Interviewer: The target is a peptidyl-prolyl cis-trans isomerase from Cytophagales: MSSTCSPEKDQVVTLTTKFGNMKLILFDDTPLHKENFIKLVENGTYDGTIFHRVIKGFMIQGGDPFTKDPSKDPREYGTGGPGYTIPAEIKDNHPHRKGAVAAARLGDGMNPKRESSGSQFYIVEKDNGANHLDGQYTVFGQIIDGFDVIDSVAAQKTQYPDRPVEKIVVNFKVEQISKEKITEEYGYNYPEVKEEEKK

The starting nanobody, numbered sequentially along its chain, is: QVQLQESGGGLVQAGGSLRLSCAASGRIFKYFKLGWFRQAPGTEREFVAAIHSFNDKIYYADSVKGRFTISIDKAKNTVYLQMNSLKPEDTAVYYCAADNRLQGWRPEFYWGQGTQVTVSS

The two are predicted to dock like this:
């Protein structure tokens, strides 16, 4: 007779673009960023925003509510947010690997506490990661599916300052999925999810 | 901080050429974008050209495309603007600019003091 553990669930966010879908999970040890990201998905803040800053060999960046506001000039893209910041949750165990989801922020001169934008985030595209950002930005999630979509977005033609010539609109959806299914379907390994076997 | 030193401006006849240089010094990250802006009297400062030091991505304003060439010597942290087929409308003060484009925030620009380019008919 097999024994079973109760399945635990996690939130999976699907980002839908004209290039396909990406799926991500958010880390439990960055709870302020996780809770805030889910809130902005569920309340509609993120829906219809664009990837407004795209640098091949580095990352793709979105989550600015100004990018869907028809009263805003494109020169203002990247300056918006929800009117608040989030305290840093910078963790040594979350390096900027490919597909890492990290929070944008103002630079150190204006932001010595390295507080995060309340909404703007970037997804690392560089295959070997963006190691130069480690220890300086909060990494709060990981792409688990649709890595080719990251590369497709990053490859788009850009105009100064790194803005895609054709807008790349993103829509967001959250689902609850068991951690077992996430591991089986996407290969993501959760820390410490298994009890030691009996003797 | 980044400090920027422009050189190479001057007076030139229409159809002629000039080469501008901008040496960046101080705290320099290999991930900076370096570029040029210009401002004629009574106008707003406008973008001319830029190059990412990281991936060599280059941008040009439409008004200079095909005539101006930006390049970088990464070992010297120096950006060059080769200006060919100059026109009187290229007359302006040319400013070197630098920002760190490989960071997770909007750009923060560092500016040089400018160099005058005058193109005579």
């Amino acid at each position: 007779m097999s024994s079973t553990c109760s399945p635990e669930k996690d939130q999976v966010v699907t980002l839908t673009t004209k290039f396909g879908n990406m799926k991500l999970i958010l880390f439990d040890d960055t709870p302020l960023h996780k809770e805030n990201f889910i809130k902005l998905v569920e309340n509609g803040t993120y829906d219809g925003t664009i990837f407004h800053r795209v640098i091949k060999g580095f990352m793709i960046q979105g989550g600015d509510p100004f990018t869907k506001d028809p009263s805003k000039d494109p020169r203002e893209y990247g300056t918006g947010g929800p009117g608040y910041t989030i305290p840093a949750e910078i963790k040594d165990n979350h390096p900027h690997r490919k597909g890492a989801v990290a929070a944008a922020r103002l630079g150190d001169g204006m932001n010595p506490k390295r507080e995060s934008s309340g909404s703007q985030f970037y997804i690392v595209e560089k295959d070997n990661g963006a190691n130069h950002l480690d220890g300086q930005y909060t990494v709060f999630g990981q792409i688990i599916d649709g890595f080719d979509v990251i590369d497709s977005v990053a490859a788009q033609k850009t105009q100064y300052p790194d803005r895609p010539v054709e807008k790349i609109v993103v829509n967001f959806k959250v689902e609850q999925i068991s951690k077992e299914k996430i591991t089986e379907e996407y290969g993501y390994n959760y820390p410490e999810v298994k009890e030691e076997e009996k003797k | 901080q980044v400090q920027l030193q422009e050189s190479g401006g001057g007076l030139v006849q229409a159809g002629g050429s000039l080469r501008l240089s901008c040496a960046a010094s101080g705290r320099i990250f290999k991930y900076f974008k370096l570029g040029w802006f210009r401002q004629a009297p009574g106008t707003e400062r406008e973008f001319v050209a830029a190059i990412h030091s990281f991936n060599d991505k280059i941008y040009y304003a439409d008004s200079v495309k095909g005539r101006f060439t930006i390049s970088i010597d990464k070992a010297k942290n120096t950006v060059y603007l080769q200006m060919n087929s100059l026109k009187p409308e290229d007359t302006a003060v040319y400013y070197c600019a630098a920002d760190n484009r490989l960071q997770g925030w909007r750009p923060e620009f560092y500016w040089g003091q400018g160099t005058q380019v005058t193109v005579s008919s």

Designer: All the structures and binding outcomes here are computed, not measured.

Interviewer: The first step is Leu102Ser, in the binder's CDR3. Weaker or stronger?

Designer: Stronger, by prediction, so it becomes the baseline. Leucine rests against the target's Phe58, while the serine residue makes a backbone hydrogen bond to the target's Arg53. The binder's Gln103 also gains contact with target Leu133, and its Trp105 with target Thr85 and Ala104. The smaller side chain may let the loop settle differently.

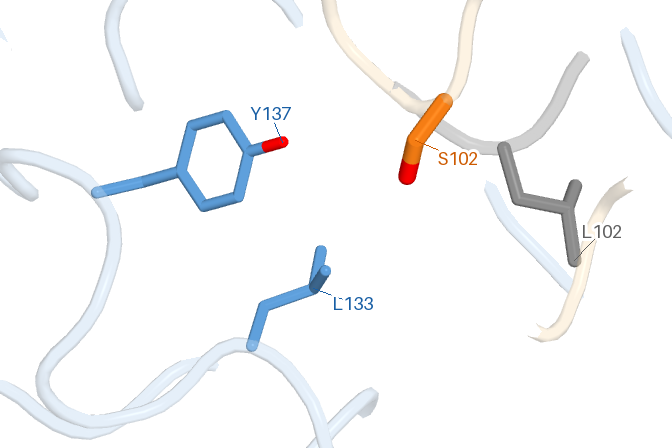
Leu102Ser overlaid near target Leu133 and Tyr137, with the old side chain gray, the new one orange and target residues blue. Throughout, dashed lines are the polar contacts of just the one model drawn; the text follows the consensus of the predictions, so the two can differ.

Interviewer: Any binding benefit from Trp105Ala with Arg106Asp, also in CDR3?

Designer: None. The pair is a large predicted liability. In the baseline, tryptophan spreads over a target patch including Thr85, Arg105, Leu106 and Ser117, and the binder's arginine touches target Thr79 and Leu106. The variant has no reliable placement. It both removes a large ring and reverses a charge, so I can't blame either mutation alone.

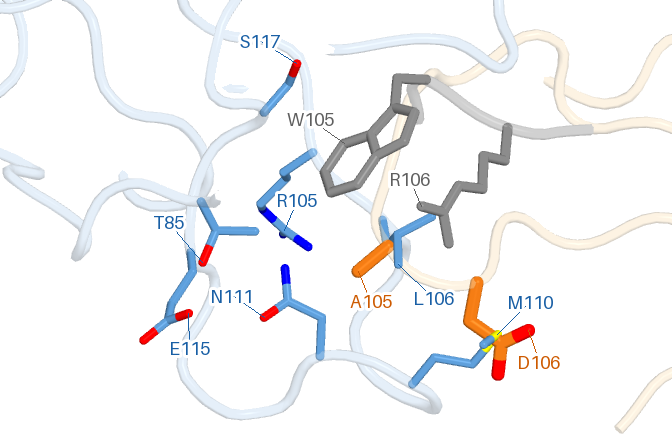
Trp105Ala and Arg106Asp overlaid near target Thr85, Arg105, Leu106 and Ser117.

Interviewer: Which better describes Arg106Asn alone: a stronger binder than the baseline, or a weaker one?

Designer: A weaker one, as modelled. Asparagine keeps the contact with target Leu106 and adds a hydrogen bond between its backbone and that of target Gly78, but loses target Thr79. With this version of the loop, the new bond apparently doesn't make up for arginine's reach.

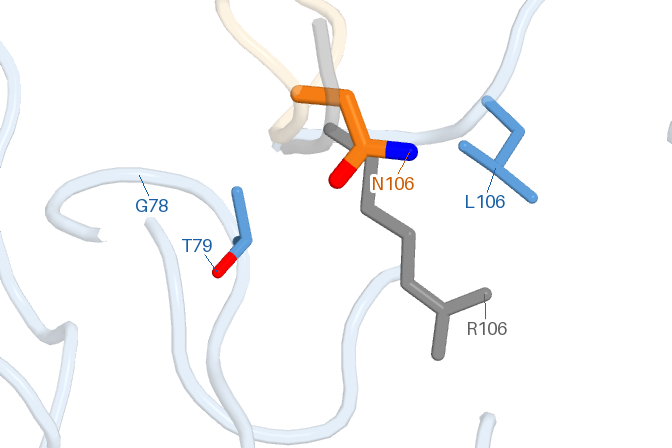
Arg106Asn beside target Gly78, Thr79 and Leu106.

Interviewer: Should the CDR2 combination of Phe54Leu, Asn55Leu and Tyr59Phe be avoided?

Designer: Yes, predicted binding drops sharply, and no convincing complex emerges. In the baseline, Phe54 touches the target's Gly57, Asn55 hydrogen-bonds to the backbone of target Lys56, and Tyr59 hydrogen-bonds to target Thr158 and Asp162. Leucine and phenylalanine side chains can't make those bonds, which may explain the loss, though the three effects aren't separated.

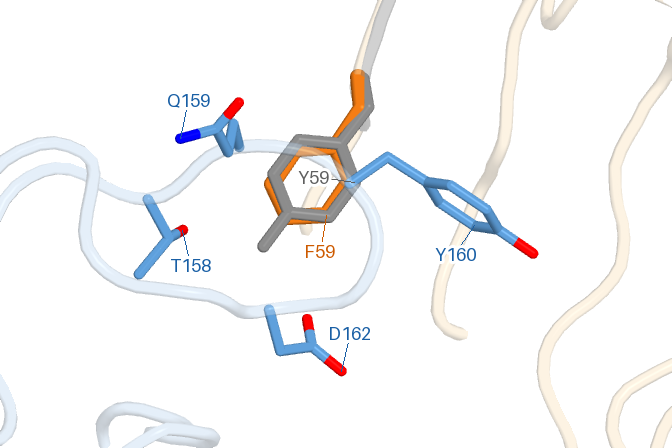
Tyr59Phe overlaid near target Thr158, Gln159, Tyr160 and Asp162.

Interviewer: Is His52Ala with Ser102Arg better, worse or the same as the baseline?

Designer: Much worse in the prediction, with no dependable binding position. His52, in CDR2, lies against the target's Ile55 and hydrogen-bonds to its Asp162, and alanine is too short and nonpolar to substitute. Arginine at 102 brings bulk and positive charge to a residue whose backbone bonds to the target's positive Arg53. Either could be responsible.

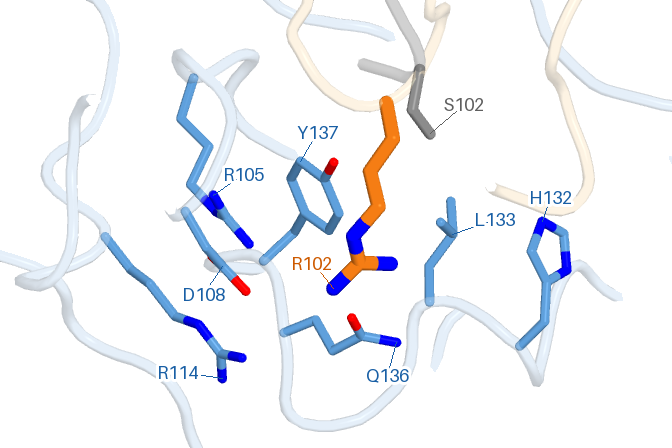
Ser102Arg overlaid near target Arg105, His132, Leu133 and Tyr137.

Interviewer: Is binding preserved, improved or reduced following Asn55Arg?

Designer: Greatly reduced, according to the prediction, and here one mutation is enough to leave the binding position uncertain. Asparagine's short amide suits the hydrogen bond to the backbone of target Lys56. Arginine can donate hydrogen bonds too, but is probably too long for that geometry, and its charge may sit poorly beside a lysine.

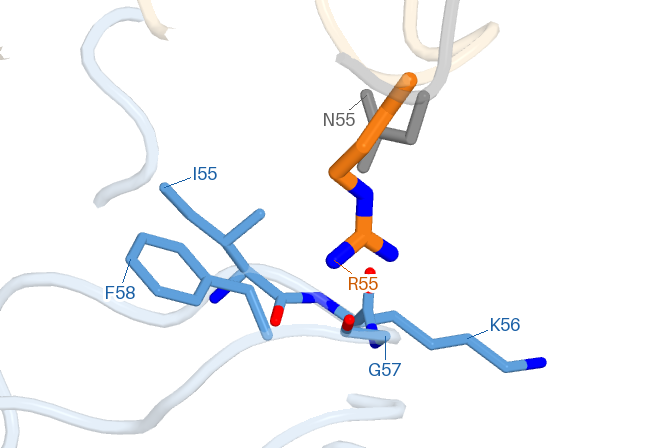
Asn55Arg overlaid near target Ile55, Lys56, Gly57 and Phe58.

Interviewer: Weaker or stronger with His52Met and Tyr59Leu?

Designer: Far weaker, as computed, and the binder finds no clear place to sit. Both original residues hydrogen-bond to target Asp162, and Tyr59 also bonds to target Thr158 and leans on Gln159 and Tyr160. Two nonpolar replacements would deprive that aspartate of both partners, a plausible cause.

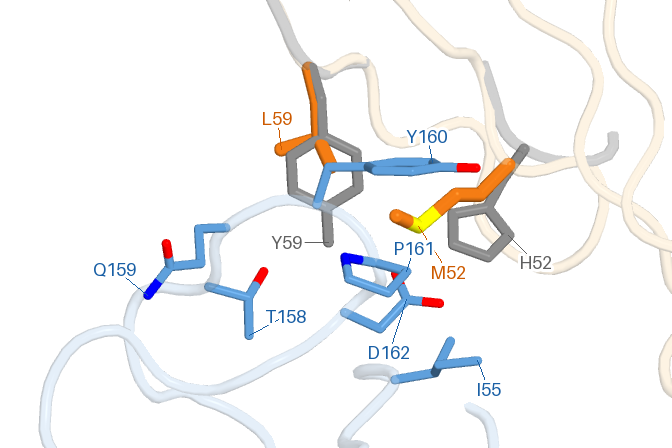
His52Met and Tyr59Leu overlaid near target Ile55 and the stretch from Thr158 to Asp162.

Interviewer: Any benefit from Phe32Tyr, in CDR1?

Designer: No predicted benefit, and no harm. Neither ring makes a consistent contact with the target, so the added hydroxyl seems to have nothing to offer. The baseline keeps phenylalanine and still differs from the start only by Leu102Ser.

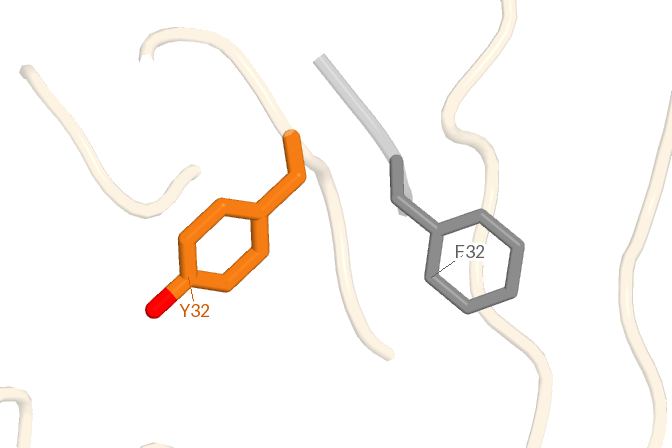
Phe32Tyr, with no target residue close enough to draw.

Interviewer: Do Arg101Leu and Gly104Met, in CDR3, make a stronger binder or a weaker one?

Designer: A much stronger one, by prediction, and both join the baseline. The binder's Arg101 sits close to the target's Arg53, like charge against like. Leucine removes that repulsion, keeps the backbone hydrogen bond to Arg53 and adds contact with target Ile55.

Glycine at 104 offers only a backbone bond to target Arg105. Methionine reaches a largely hydrophobic pocket formed by the target's Phe58, Met59, Ala104, Tyr122 and Tyr137, while its backbone bonds to target Gln61. The binder's Ser102 trades its bond to Arg53 for bonds to target His132 and Tyr137, and its Gln103 loses contact with target Phe58 and Arg105. Charge relief and pocket filling could both contribute.

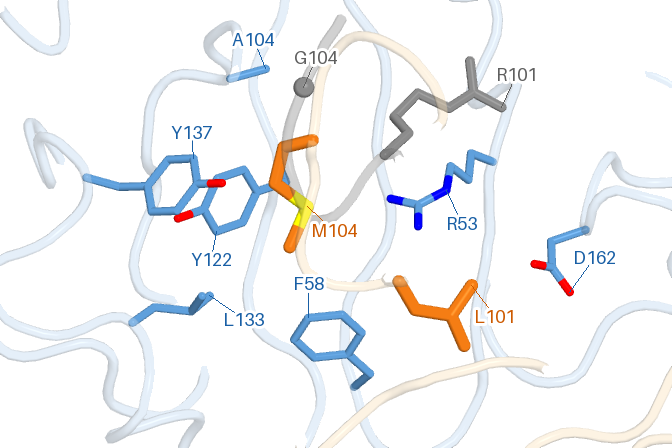
Arg101Leu and Gly104Met among target Arg53, Phe58, Ala104, Tyr122 and Tyr137.

Interviewer: Should Ile28Thr, Trp105Gly and Arg106Asn together be avoided?

Designer: No, they boost predicted binding, and all three enter the baseline. Position 28, in CDR1, has no lasting target contact either way. Glycine gives up tryptophan's broad contact but bonds, backbone to backbone, with target Arg105. Asparagine still touches target Leu106 and adds a hydrogen bond to the backbone of target Gly107. The binder's Gln103 and Met104 gain bonds to target Tyr137, and Met104 another to target Arg105.

Arg106Asn is unfavorable alone in the earlier loop, and Trp105Ala belongs to an unfavorable pair, so context seems to matter. With methionine in the pocket, a flexible glycine may let the backbone fit more closely, though no mutation is isolated here.

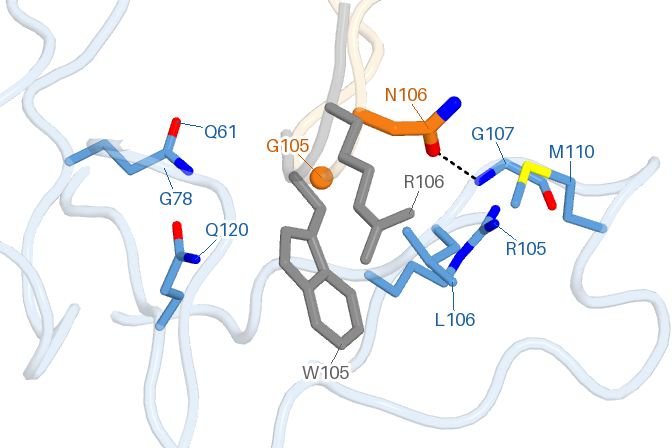
Trp105Gly and Arg106Asn beside target Arg105, Leu106 and Gly107.

Interviewer: Is the variant with Phe29Leu, Lys33Met and Gln103Leu better, worse or the same?

Designer: About the same in the prediction, so the baseline stays. Position 29 has no regular target contact before or after. At 33, in CDR1, methionine still touches target Tyr160 but loses lysine's salt bridge to Asp162 and its bond to the backbone of Pro161. Leucine at 103 gives up hydrogen bonds to target Arg105 and Tyr137, and only grazes Arg53 and Tyr137. The contacts don't explain why these losses cost so little.

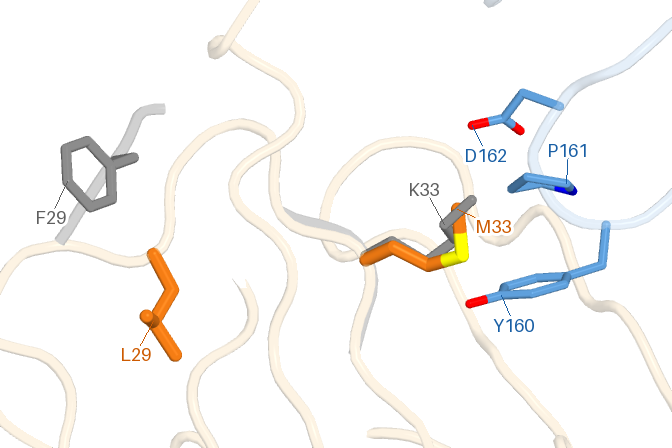
Phe29Leu and Lys33Met, with target Tyr160, Pro161 and Asp162.

Interviewer: Is binding preserved, improved or reduced when Gln103Leu comes with Phe54Val?

Designer: Sharply reduced, as modelled. Phe54, in CDR2, now rests on target Ile55, whereas valine only brushes target Gly57. Leucine again loses glutamine's two hydrogen bonds. The binder's His52 picks up contact with Ile55, but its Lys33 and Asn106 lose their bonds to the target backbone. Since Gln103Leu is tolerated in the previous combination, it can't simply take the blame.

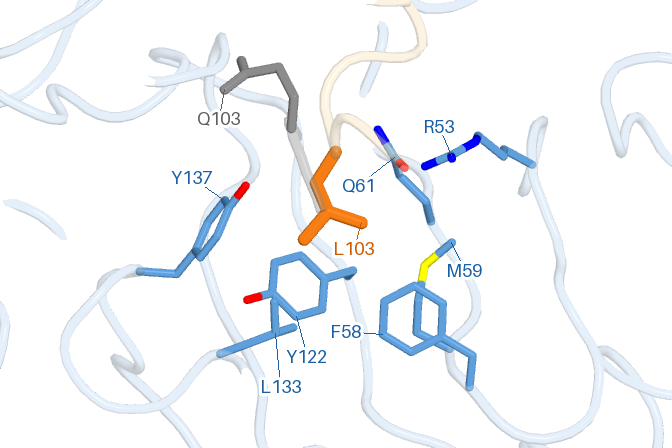
Gln103Leu overlaid near target Arg53, Phe58, Gln61 and Tyr137.

Interviewer: And Phe54Val alone: weaker or stronger?

Designer: Predicted weaker, though less so than the pair. Valine touches target Gly57 instead of Ile55, which the binder's His52 again picks up. Hydrogen bonds disappear from binder Lys33 to target Pro161, from Gln103 to target Tyr137 and from Met104 to target Arg105. The larger ring may help seat the whole binder. The comparison also suggests that Gln103Leu adds a cost once that ring is gone.

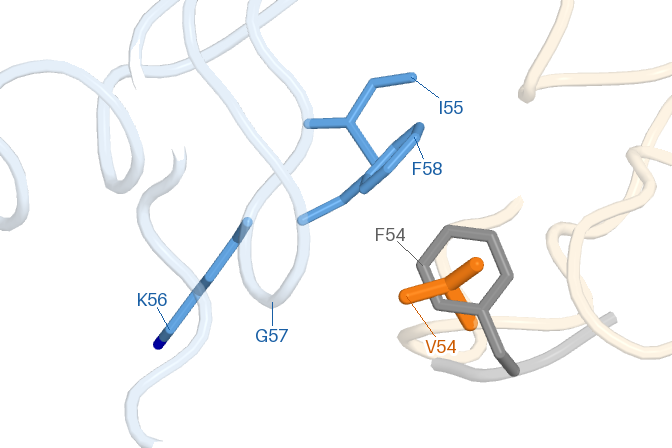
Phe54Val beside target Ile55, Lys56, Gly57 and Phe58.

Interviewer: Any binding benefit from Met104Trp with Asn106Leu?

Designer: None. Predicted binding falls a long way. Tryptophan loses most of methionine's pocket contacts and its backbone bonds, lying instead along the target's Ala104, Arg105, Leu106, Ser117 and Gln120. Leucine at 106 swaps target Leu106 and Gly107 for Thr79. The binder's Ser102 and Gln103 lose hydrogen bonds too, despite some new packing elsewhere. The rigid ring may not fit where methionine does, but the second mutation could share the cost.

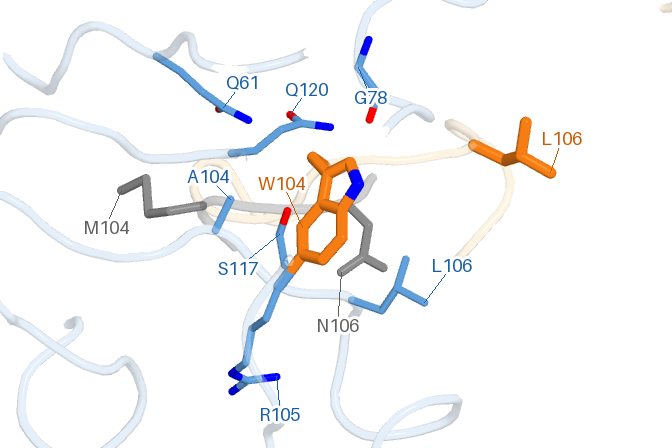
Met104Trp and Asn106Leu overlaid near target Gln61, Ala104, Arg105, Leu106 and Gln120.

Interviewer: Is the Tyr59Pro and Ser102Asn variant a stronger binder or a weaker one?

Designer: A far weaker one, by prediction, with no trustworthy placement. Proline can't reproduce tyrosine's packing and hydrogen bonds along the target's Thr158 to Asp162, and may distort the binder's backbone. Ser102 bonds to target His132 and, through its backbone, to target Tyr137, where the larger asparagine may fit less well. Their shares are unknown.

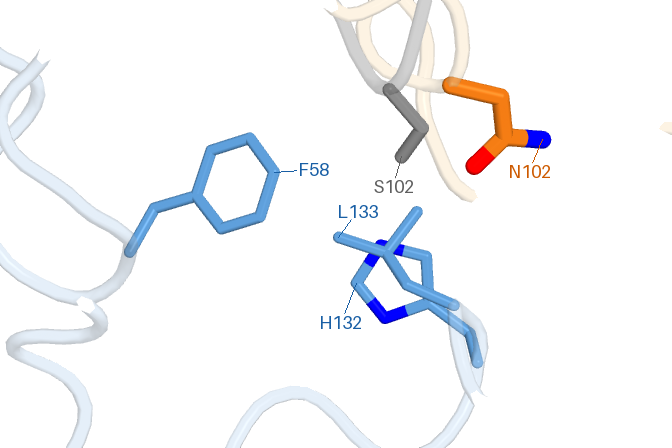
Ser102Asn near target Phe58, His132 and Leu133.

Interviewer: Which design comes out best overall?

Designer: The baseline carrying Ile28Thr, Arg101Leu, Leu102Ser, Gly104Met, Trp105Gly and Arg106Asn. It is predicted to bind far better than the start, with a confidently modelled interface: QVQLQESGGGLVQAGGSLRLSCAASGRTFKYFKLGWFRQAPGTEREFVAAIHSFNDKIYYADSVKGRFTISIDKAKNTVYLQMNSLKPEDTAVYYCAADNLSQMGNPEFYWGQGTQVTVSS

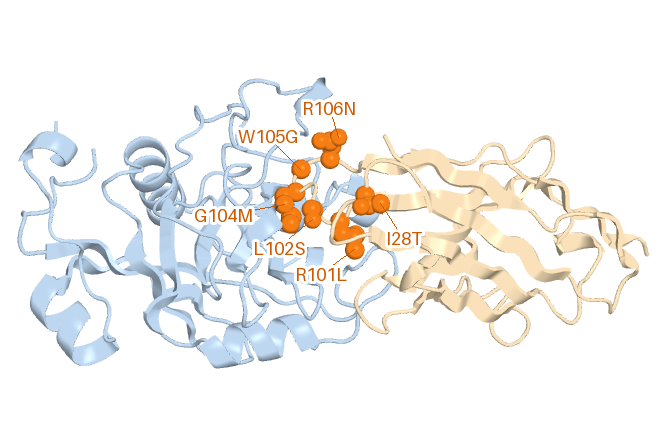
The whole final complex, with the target pale blue, the binder pale orange and side chains that differ from the start as orange spheres.

Interviewer: What does this target want from a binder?

Designer: In CDR3, the predictions favor a flexible hydrophobic methionine at 104 for the pocket around target Phe58, Met59 and Tyr122, an uncharged leucine at 101 beside target Arg53, and a small polar serine at 102. With those in place, they favor glycine at 105 and asparagine at 106, bonding to the backbone of target Arg105 and Gly107.

In CDR2, they favor keeping the large Phe54 against target Ile55, the short Asn55 at the backbone of target Lys56, and His52 and Tyr59 as hydrogen-bond partners for target Asp162. The binder's Phe37, Phe47 and Ala50 provide nonpolar packing against target Tyr160. Its Lys33 and Gln103 add polar contacts but are replaceable in at least one combination.

The predictions argue against arginine at 55 and valine at 54. Less certainly, because these mutations come in groups, they discourage positive charge near target Arg53, a bulky ring at 104, and stripping the polar groups from 52 and 59.